The surface covered by this nanobody was a largely hydrophobic stretch of strands, together with a loop near the C-terminus, on a DUF6634 family protein from Bradyrhizobium. Every structure and binding effect described here was computed, not measured.

Target sequence: MLTRFFRFLDPTLISPDLAPRLRRLADDCEQLKAHGIVTPQMLRNAPLLEAWTPALTPEGLHLVGRAFGHPVHGDRTVMTSQLWWADPEGQWMRSLSRFYRLGSPINVDDLRGPGATVH

Starting nanobody: QVQLQESGGGLVQAGGSLRLSCAASGTLSIILLMGWYRQAPGKERELVASIGAFGIPKYADSVKGRFTISRDNAKNTVYLQMNSLKPEDTAVYYCAVLFFDLDGDPEVTNYWGQGTQVTVSS

This is the structural model for those sequences.
């Protein structure tokens, strides 16, 4: 019944990396609980997300934006996995998969003309 | 792939009200933002109001307190309630929808309606 309406609930679709992602999330939960802050070390390898905006799916809240990660991977538009935590000061957030450093939200004033693509 | 159906424009006397609607259909994409822009003759297109996934609005200073944007996520529809209209509000009003396209290469794309004329007479 439920999996007909919400395919993401189907246990046959569990990715091989879900369990290790959940373990890392739990470890980060313990660190955040113990220290009350996200440290520079926790953000050292976090990609930067620019021109971001919230998106909702049946799985929950996500961000869509342009990610800047390793030097090998040029500019890329991504949708994050489900969000779990966010910095009250707006400098980071934690998805199921990883921390992201946050740049600026999307600037809606920059939308131009019919059919224009937002970068 | 995405179709925008605008309605609600027209001629109104100063101090009057109009309600614009824009319904988005035919999409396999995630709708990120919906909004209204306007363009008066000889002027650049400007943001009037936008509303994101959580219903948090943004308004141009010139319409704040007079216009209200709202969004019906079940119908993928955005509304603009325009009260206390002034001759300066005369423009073509365009619906805009920003979405994340899941089909093909992932990217953020926007679509614009064809525009609807709002004319406010003295």
């Amino acid at each position: 019944m439920l999996t007909r309406f919400f395919r993401f609930l189907d246990p046959t679709l569990i990715s091989p990396d879900l369990a290790p992602r959940l373990r890392r999330l739990a470890d980060d939960c313990e660190q955040l609980k113990a220290h009350g802050i996200v440290t520079p070390q926790m953000l050292r390898n976090a990609p930067l997300l620019e021109a971001w905006t919230p998106a909702l799916t049946p799985e929950g809240l996500h961000l869509v934006g342009r990610a800047f990660g390793h030097p090998v991977h040029g500019d890329r538009t991504v949708m994050t996995s489900q969000l779990w935590w966010a910095d009250p000061e707006g400098q980071w957030m934690r998805s199921l998969s990883r921390f992201y450093r946050l740049g600026s939200p999307i600037n809606v004033d920059d939308l131009r003309g019919p059919g224009a693509t937002v970068h | 792939q995405v179709q925008l159906q605008e309605s609600g424009g027209g001629l109104v006397q100063a101090g009057g009200s109009l309600r614009l609607s824009c319904a988005a259909s035919g999409t396999l994409s995630i709708i990120l933002l919906m909004g209204w822009y306007r363009q008066a003759p000889g002027k650049e297109r400007e943001l009037v109001a936008s509303i994101g996934a959580f219903g948090i609005p943004k308004y141009a200073d010139s319409v704040k307190g007079r216009f209200t944007i709202s969004r019906d996520n079940a119908k993928n529809t955005v509304y603009l309630q325009m009260n206390s209209l002034k001759p300066e509000d005369t423009a073509v009003y365009y619906c805009a929808v920003l979405f994340f396209d899941l089909d093909g290469d992932p990217e953020v794309t926007n679509y614009w309606g064809q525009g609807t004329q709002v004319t406010v007479s003295s």

Numbering ran sequentially along each chain rather than by an antibody scheme. At the outset, binder Ile30, Leu32, Ala53, Phe54 and Phe100 lay against the strands, while Leu33, Tyr37, Lys58, Leu98 and Trp112 met the loop. Each round modified the incumbent, the best design so far.

Round 1 made Phe100→Asp in CDR3, where the ring had rested on target Val64, Thr77 and Met79. Here the replacement sharply lowered predicted binding. No reliable pose emerged, probably because a carboxylate is costly to strip of water and cannot cover a nonpolar patch as a ring does.

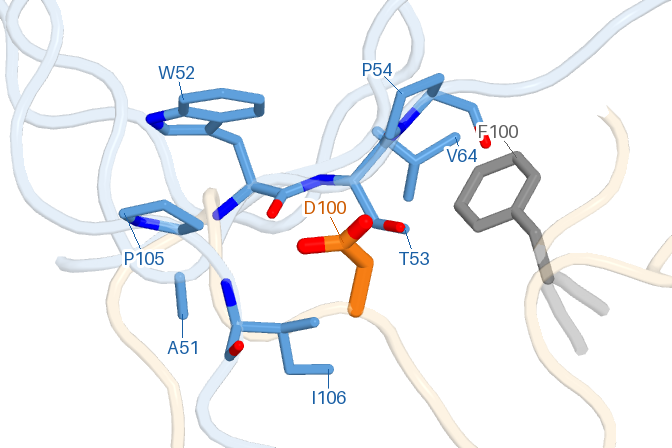
Phe100→Asp overlaid on the earlier pose, with the old side chain gray, the new one orange and target residues, including Thr53 and Val64, blue. Only one of the repeated predictions is pictured each time, with dashes for its possible hydrogen bonds; the description keeps to bonds found in a majority of the models.

Round 2 tried Phe54→Gly in CDR2, removing a ring that touched target Pro54, Leu56 and Leu61. In this binder it had essentially no effect on modelled binding, and the incumbent stayed. Glycine made no lasting contact, but binder Ala53 gained one with target Ala55, perhaps offsetting the loss.

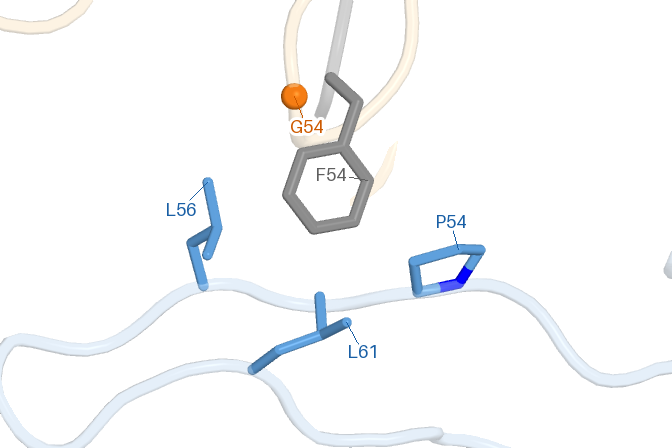
Phe54→Gly beside target Pro54, Leu56 and Leu61.

Round 3 replaced the same ring with a short branched side chain, Phe54→Val. The binder carrying it outperformed the incumbent in predicted binding and took its place. Valine kept target Pro54, Leu56 and Leu61, while binder Ala53 reached target Ala55 and binder Trp112 hydrogen-bonded to the backbone of target Arg112. A compact hydrophobe may have let CDR2 settle while preserving packing that glycine gave up.

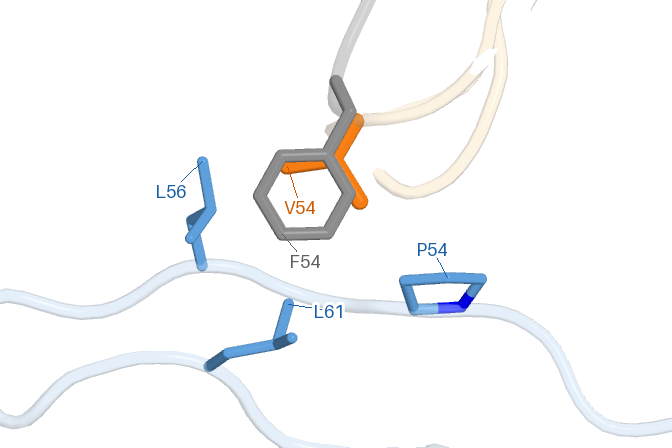
Phe54→Val beside target Pro54, Leu56 and Leu61.

Round 4 paired Leu33→Ile in CDR1, where leucine touched target Val108, with Thr109→Lys in CDR3, where threonine had no stable partner. Computed binding improved, and both were carried forward. Ile33 still met target Val108 and Lys109 stayed free, while binder Val54 lost target Leu56 and binder Lys58 lost its packing against target Val108. These contacts did not explain the gain, and neither replacement could be credited alone.

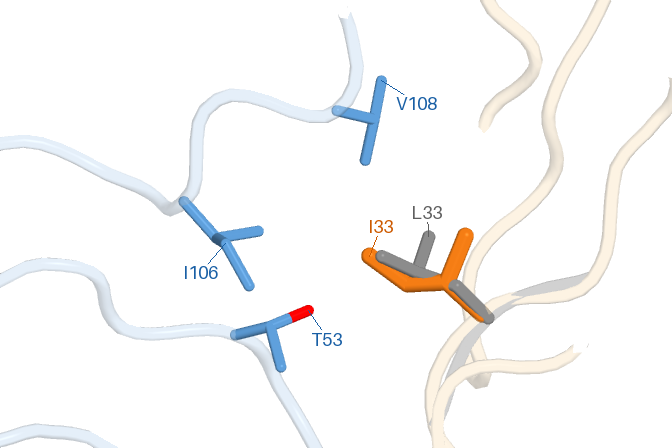
Leu33→Ile with target Thr53, Ile106 and Val108.

Round 5 introduced Gly52→Asp at a CDR2 position with no persistent target contact. The variant's predicted affinity increased, making it the incumbent. Asp52 lay against target Pro54, and framework Arg45 gained contact with target Arg112. The side chain plausibly filled empty space; no salt bridge appeared to implicate its charge.

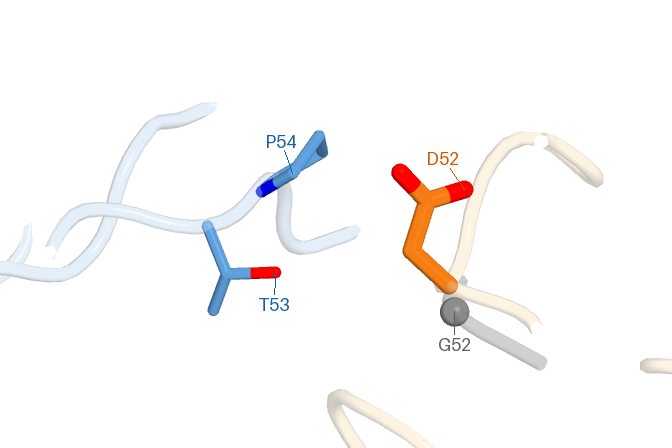
Gly52→Asp near target Thr53 and Pro54.

Round 6 combined Ala53→Leu in CDR2 with Leu98→Ala in CDR3. The alanine had touched target Ala55, and the leucine target Ile106 and Leu111. Adding the pair was expected to make binding much weaker, and the complex could not be placed with confidence. Crowding at the strand, a cavity beside the loop, or both could have been responsible.

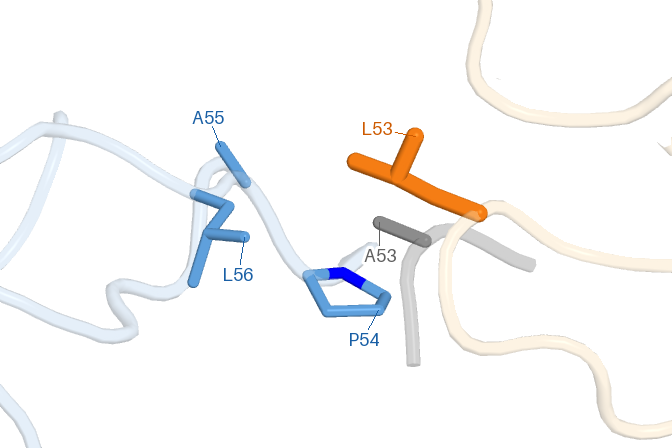
Ala53→Leu beside target Pro54, Ala55 and Leu56.

Round 7 made Pro106→Leu in CDR3, where proline only grazed target Thr77. Here predicted binding held steady, and the replacement was not kept. Leucine brushed target Arg76 and Thr77, while binder Arg45 lost its contacts with target Leu111 and Arg112. The position seemed too peripheral for extra hydrophobic surface to pay.

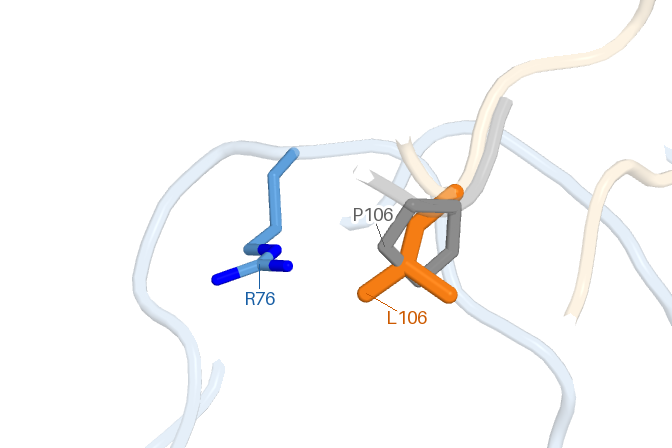
Pro106→Leu near target Arg76.

Round 8 tested Ile30→Asp in CDR1, where isoleucine leaned on target Met79. In this binder it severely impaired modelled binding and left no dependable pose. Methionine offers a carboxylate little in exchange for lost water, so nonpolar packing probably mattered here.

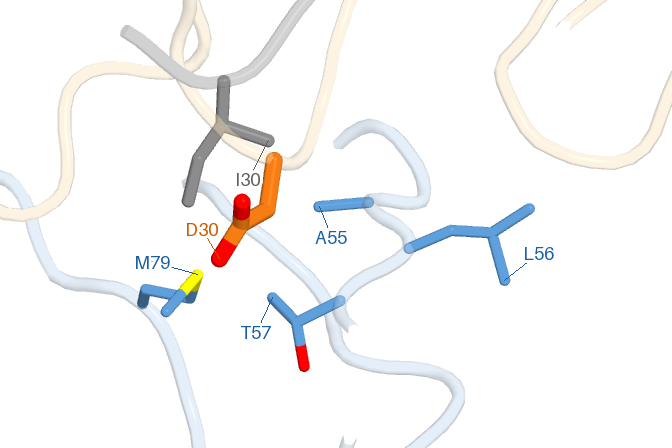
Ile30→Asp overlaid on the earlier pose, near target Thr57 and Met79.

Round 9 brought Glu107→Val to CDR3, where glutamate had skimmed target Thr77. This variant roughly matched the incumbent in predicted binding without displacing it. Valine found no steady partner, and binder Arg45 slipped off target Arg112. The glutamate had apparently contributed little.

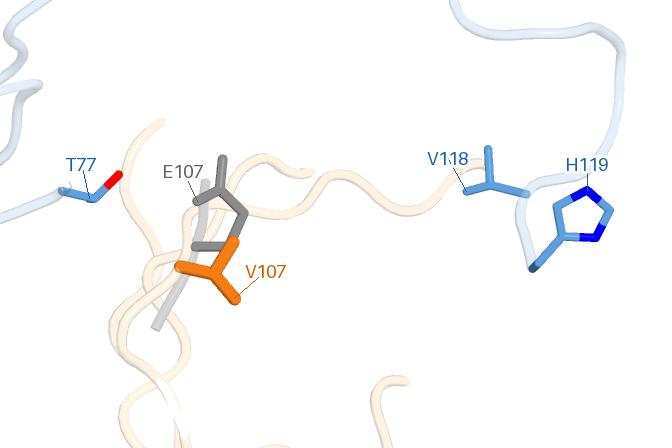
Glu107→Val with target Thr77, Val118 and His119.

Round 10 joined Ala53→Lys, facing target Ala55, with Val108→Asp in CDR3, where the binder's valine lightly touched target Val64 and Thr77. Computed binding worsened greatly, with no trustworthy pose. Either new charge could have been unwelcome beside the nonpolar strands, but their effects were not separated.

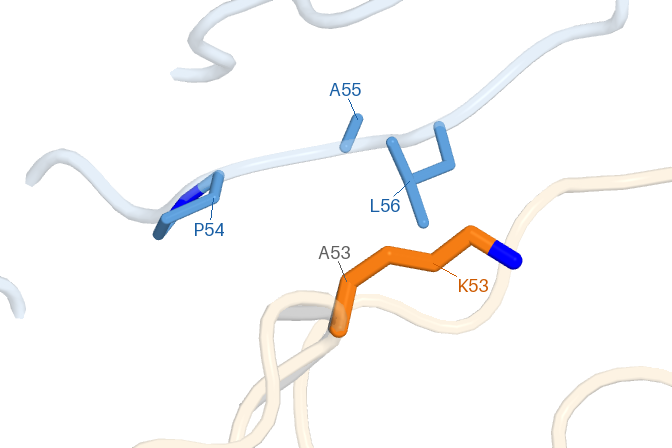
Ala53→Lys overlaid on the earlier pose, beside target Pro54, Ala55 and Leu56.

Round 11 made Ala53→Gln and Phe100→His, changing the alanine on target Ala55 and the ring over target Val64, Thr77 and Met79. The variant's predicted affinity fell steeply, and its placement was uncertain. Glutamine may have been too large, or histidine, although aromatic, too polar.

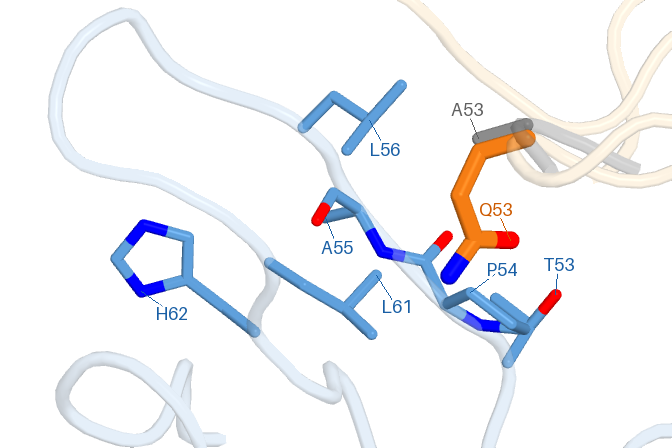
Ala53→Gln overlaid on the earlier pose, near target Pro54, Ala55, Leu56 and Leu61.

Round 12 tried Leu32→Phe in CDR1, where leucine sat among target Thr53, Ala55 and Val64. Adding the ring was expected to weaken binding considerably. Phenylalanine kept those partners, but binder Phe100 lost target Val64 and Thr77, suggesting that the extra bulk displaced a neighbour sharing the same patch.

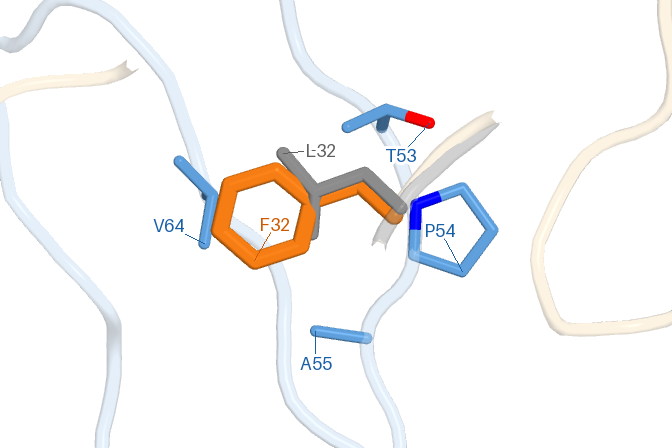
Leu32→Phe among target Thr53, Pro54, Ala55 and Val64.

Round 13 made Ala53→Asp alone, replacing the methyl group against target Ala55. Here predicted binding dropped sharply. Aspartate retained that contact and hydrogen-bonded to the backbone of target Leu56, a residue that binder Val54 also regained. However, binder Ile33 lost target Thr53, and binder Arg45 lost target Leu111 and Arg112. The new bond probably could not repay fitting a larger, charged group into a close contact.

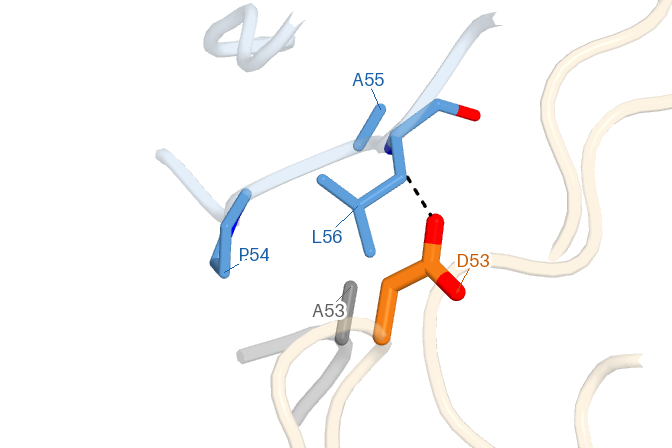
Ala53→Asp beside target Pro54, Ala55 and Leu56.

Round 14 tested Ile33→Lys in CDR1, where isoleucine bridged target Thr53 and Val108. In this binder it impaired modelled binding. Lysine touched target Ile106 and Val108 but not Thr53, while framework Tyr37 and Arg45 lost their packing against target Leu111 and Arg112, respectively. Its long chain seemed only a partial substitute for a branched, uncharged one.

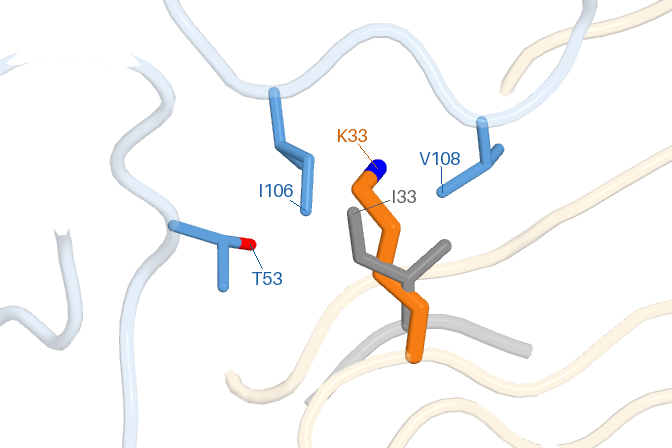
Ile33→Lys with target Thr53, Ile106 and Val108.

Round 15 combined Asp52→Tyr and Ala53→Ile, at CDR2 neighbours that had touched target Pro54 and Ala55, respectively. The resulting binder underperformed the incumbent in predicted binding. Tyrosine only skirted target Thr53, Pro54, Ile106 and Val108. Isoleucine met target Ala55 and, along with binder Val54, target Leu56. Binder Ile33 and Arg45 lost the same contacts as in round 13, hinting that bulk in CDR2 shifted the wider interface, though neither replacement was isolated.

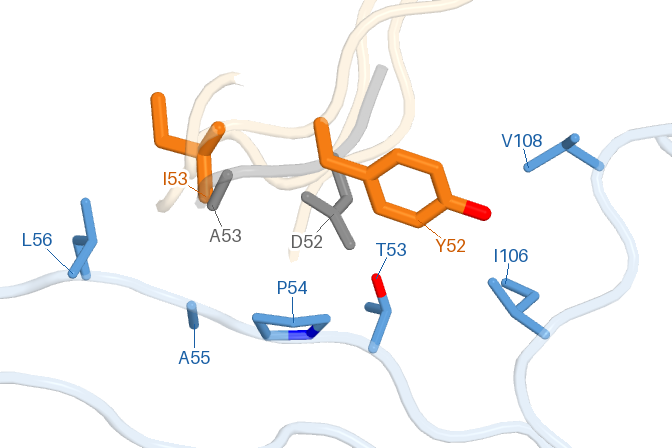
Asp52→Tyr and Ala53→Ile with target Thr53 through Leu56, Ile106 and Val108.

Round 16 made Leu32→Asp at the CDR1 contact with target Thr53, Ala55 and Val64. Computed binding became far worse, and no convincing pose was found. Taken with the phenylalanine result, this suggested a site sensitive to both polarity and size.

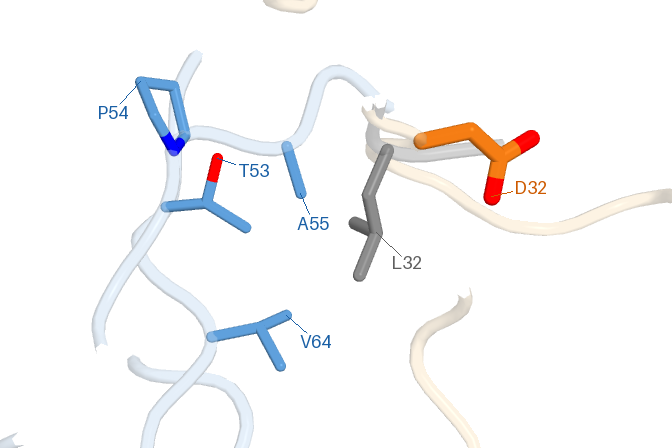
Leu32→Asp overlaid on the earlier pose, among target Thr53, Ala55 and Val64.

Round 17 paired Asp52→Glu, beside target Pro54, with Phe100→Ser, over target Val64, Thr77 and Met79. The variant's predicted affinity decreased greatly, leaving its pose unresolved. Loss of the ring was the likelier cause given round 1, although the longer acid could have contributed.

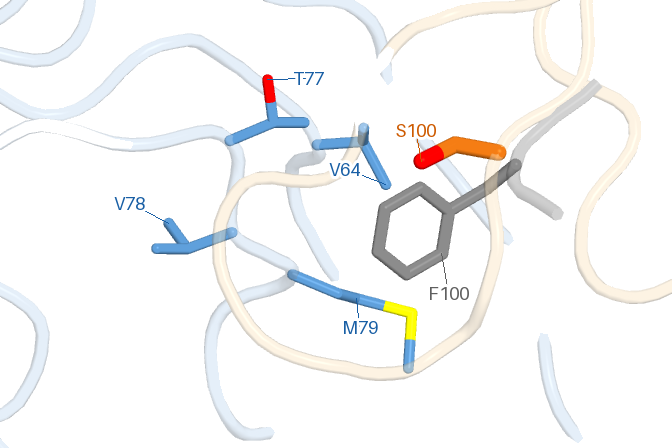
Phe100→Ser overlaid on the earlier pose, near target Val64, Thr77, Val78 and Met79.

The best design overall was the incumbent from round 5, carrying Leu33→Ile, Gly52→Asp, Phe54→Val and Thr109→Lys. Its predicted binding was far better than the starting nanobody's, and its interface was modelled with confidence.

Final sequence: QVQLQESGGGLVQAGGSLRLSCAASGTLSIILIMGWYRQAPGKERELVASIDAVGIPKYADSVKGRFTISRDNAKNTVYLQMNSLKPEDTAVYYCAVLFFDLDGDPEVKNYWGQGTQVTVSS

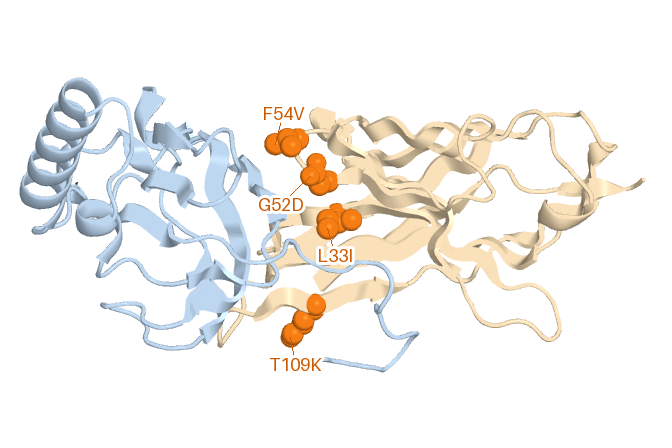
The final complex, with the target pale blue, the binder pale orange and side chains that differ from the start as orange spheres.

Against this target, the predictions favored a closely fitted hydrophobic cluster on the strands: binder Ile30 on target Met79, binder Leu32 on target Thr53, Ala55 and Val64, and binder Phe100 across target Val64, Thr77 and Met79. In CDR2 they favored modest side chains, with aspartate at 52, alanine at 53 and valine at 54. At the target loop, the preferred design kept aliphatic Ile33 and Leu98, a salt bridge from Lys58 to target Asp109, and hydrogen bonds from Tyr37, Arg45, Asn110 and Trp112 to the target backbone, although these polar contacts were never tested directly.

Binder positions 106 and 107 tolerated the replacements tried. The predictions disfavored aspartate at 30, 32 or 100, lysine at 33, a phenyl ring at 32, and every variant that enlarged Ala53, even when the larger side chain gained contacts of its own.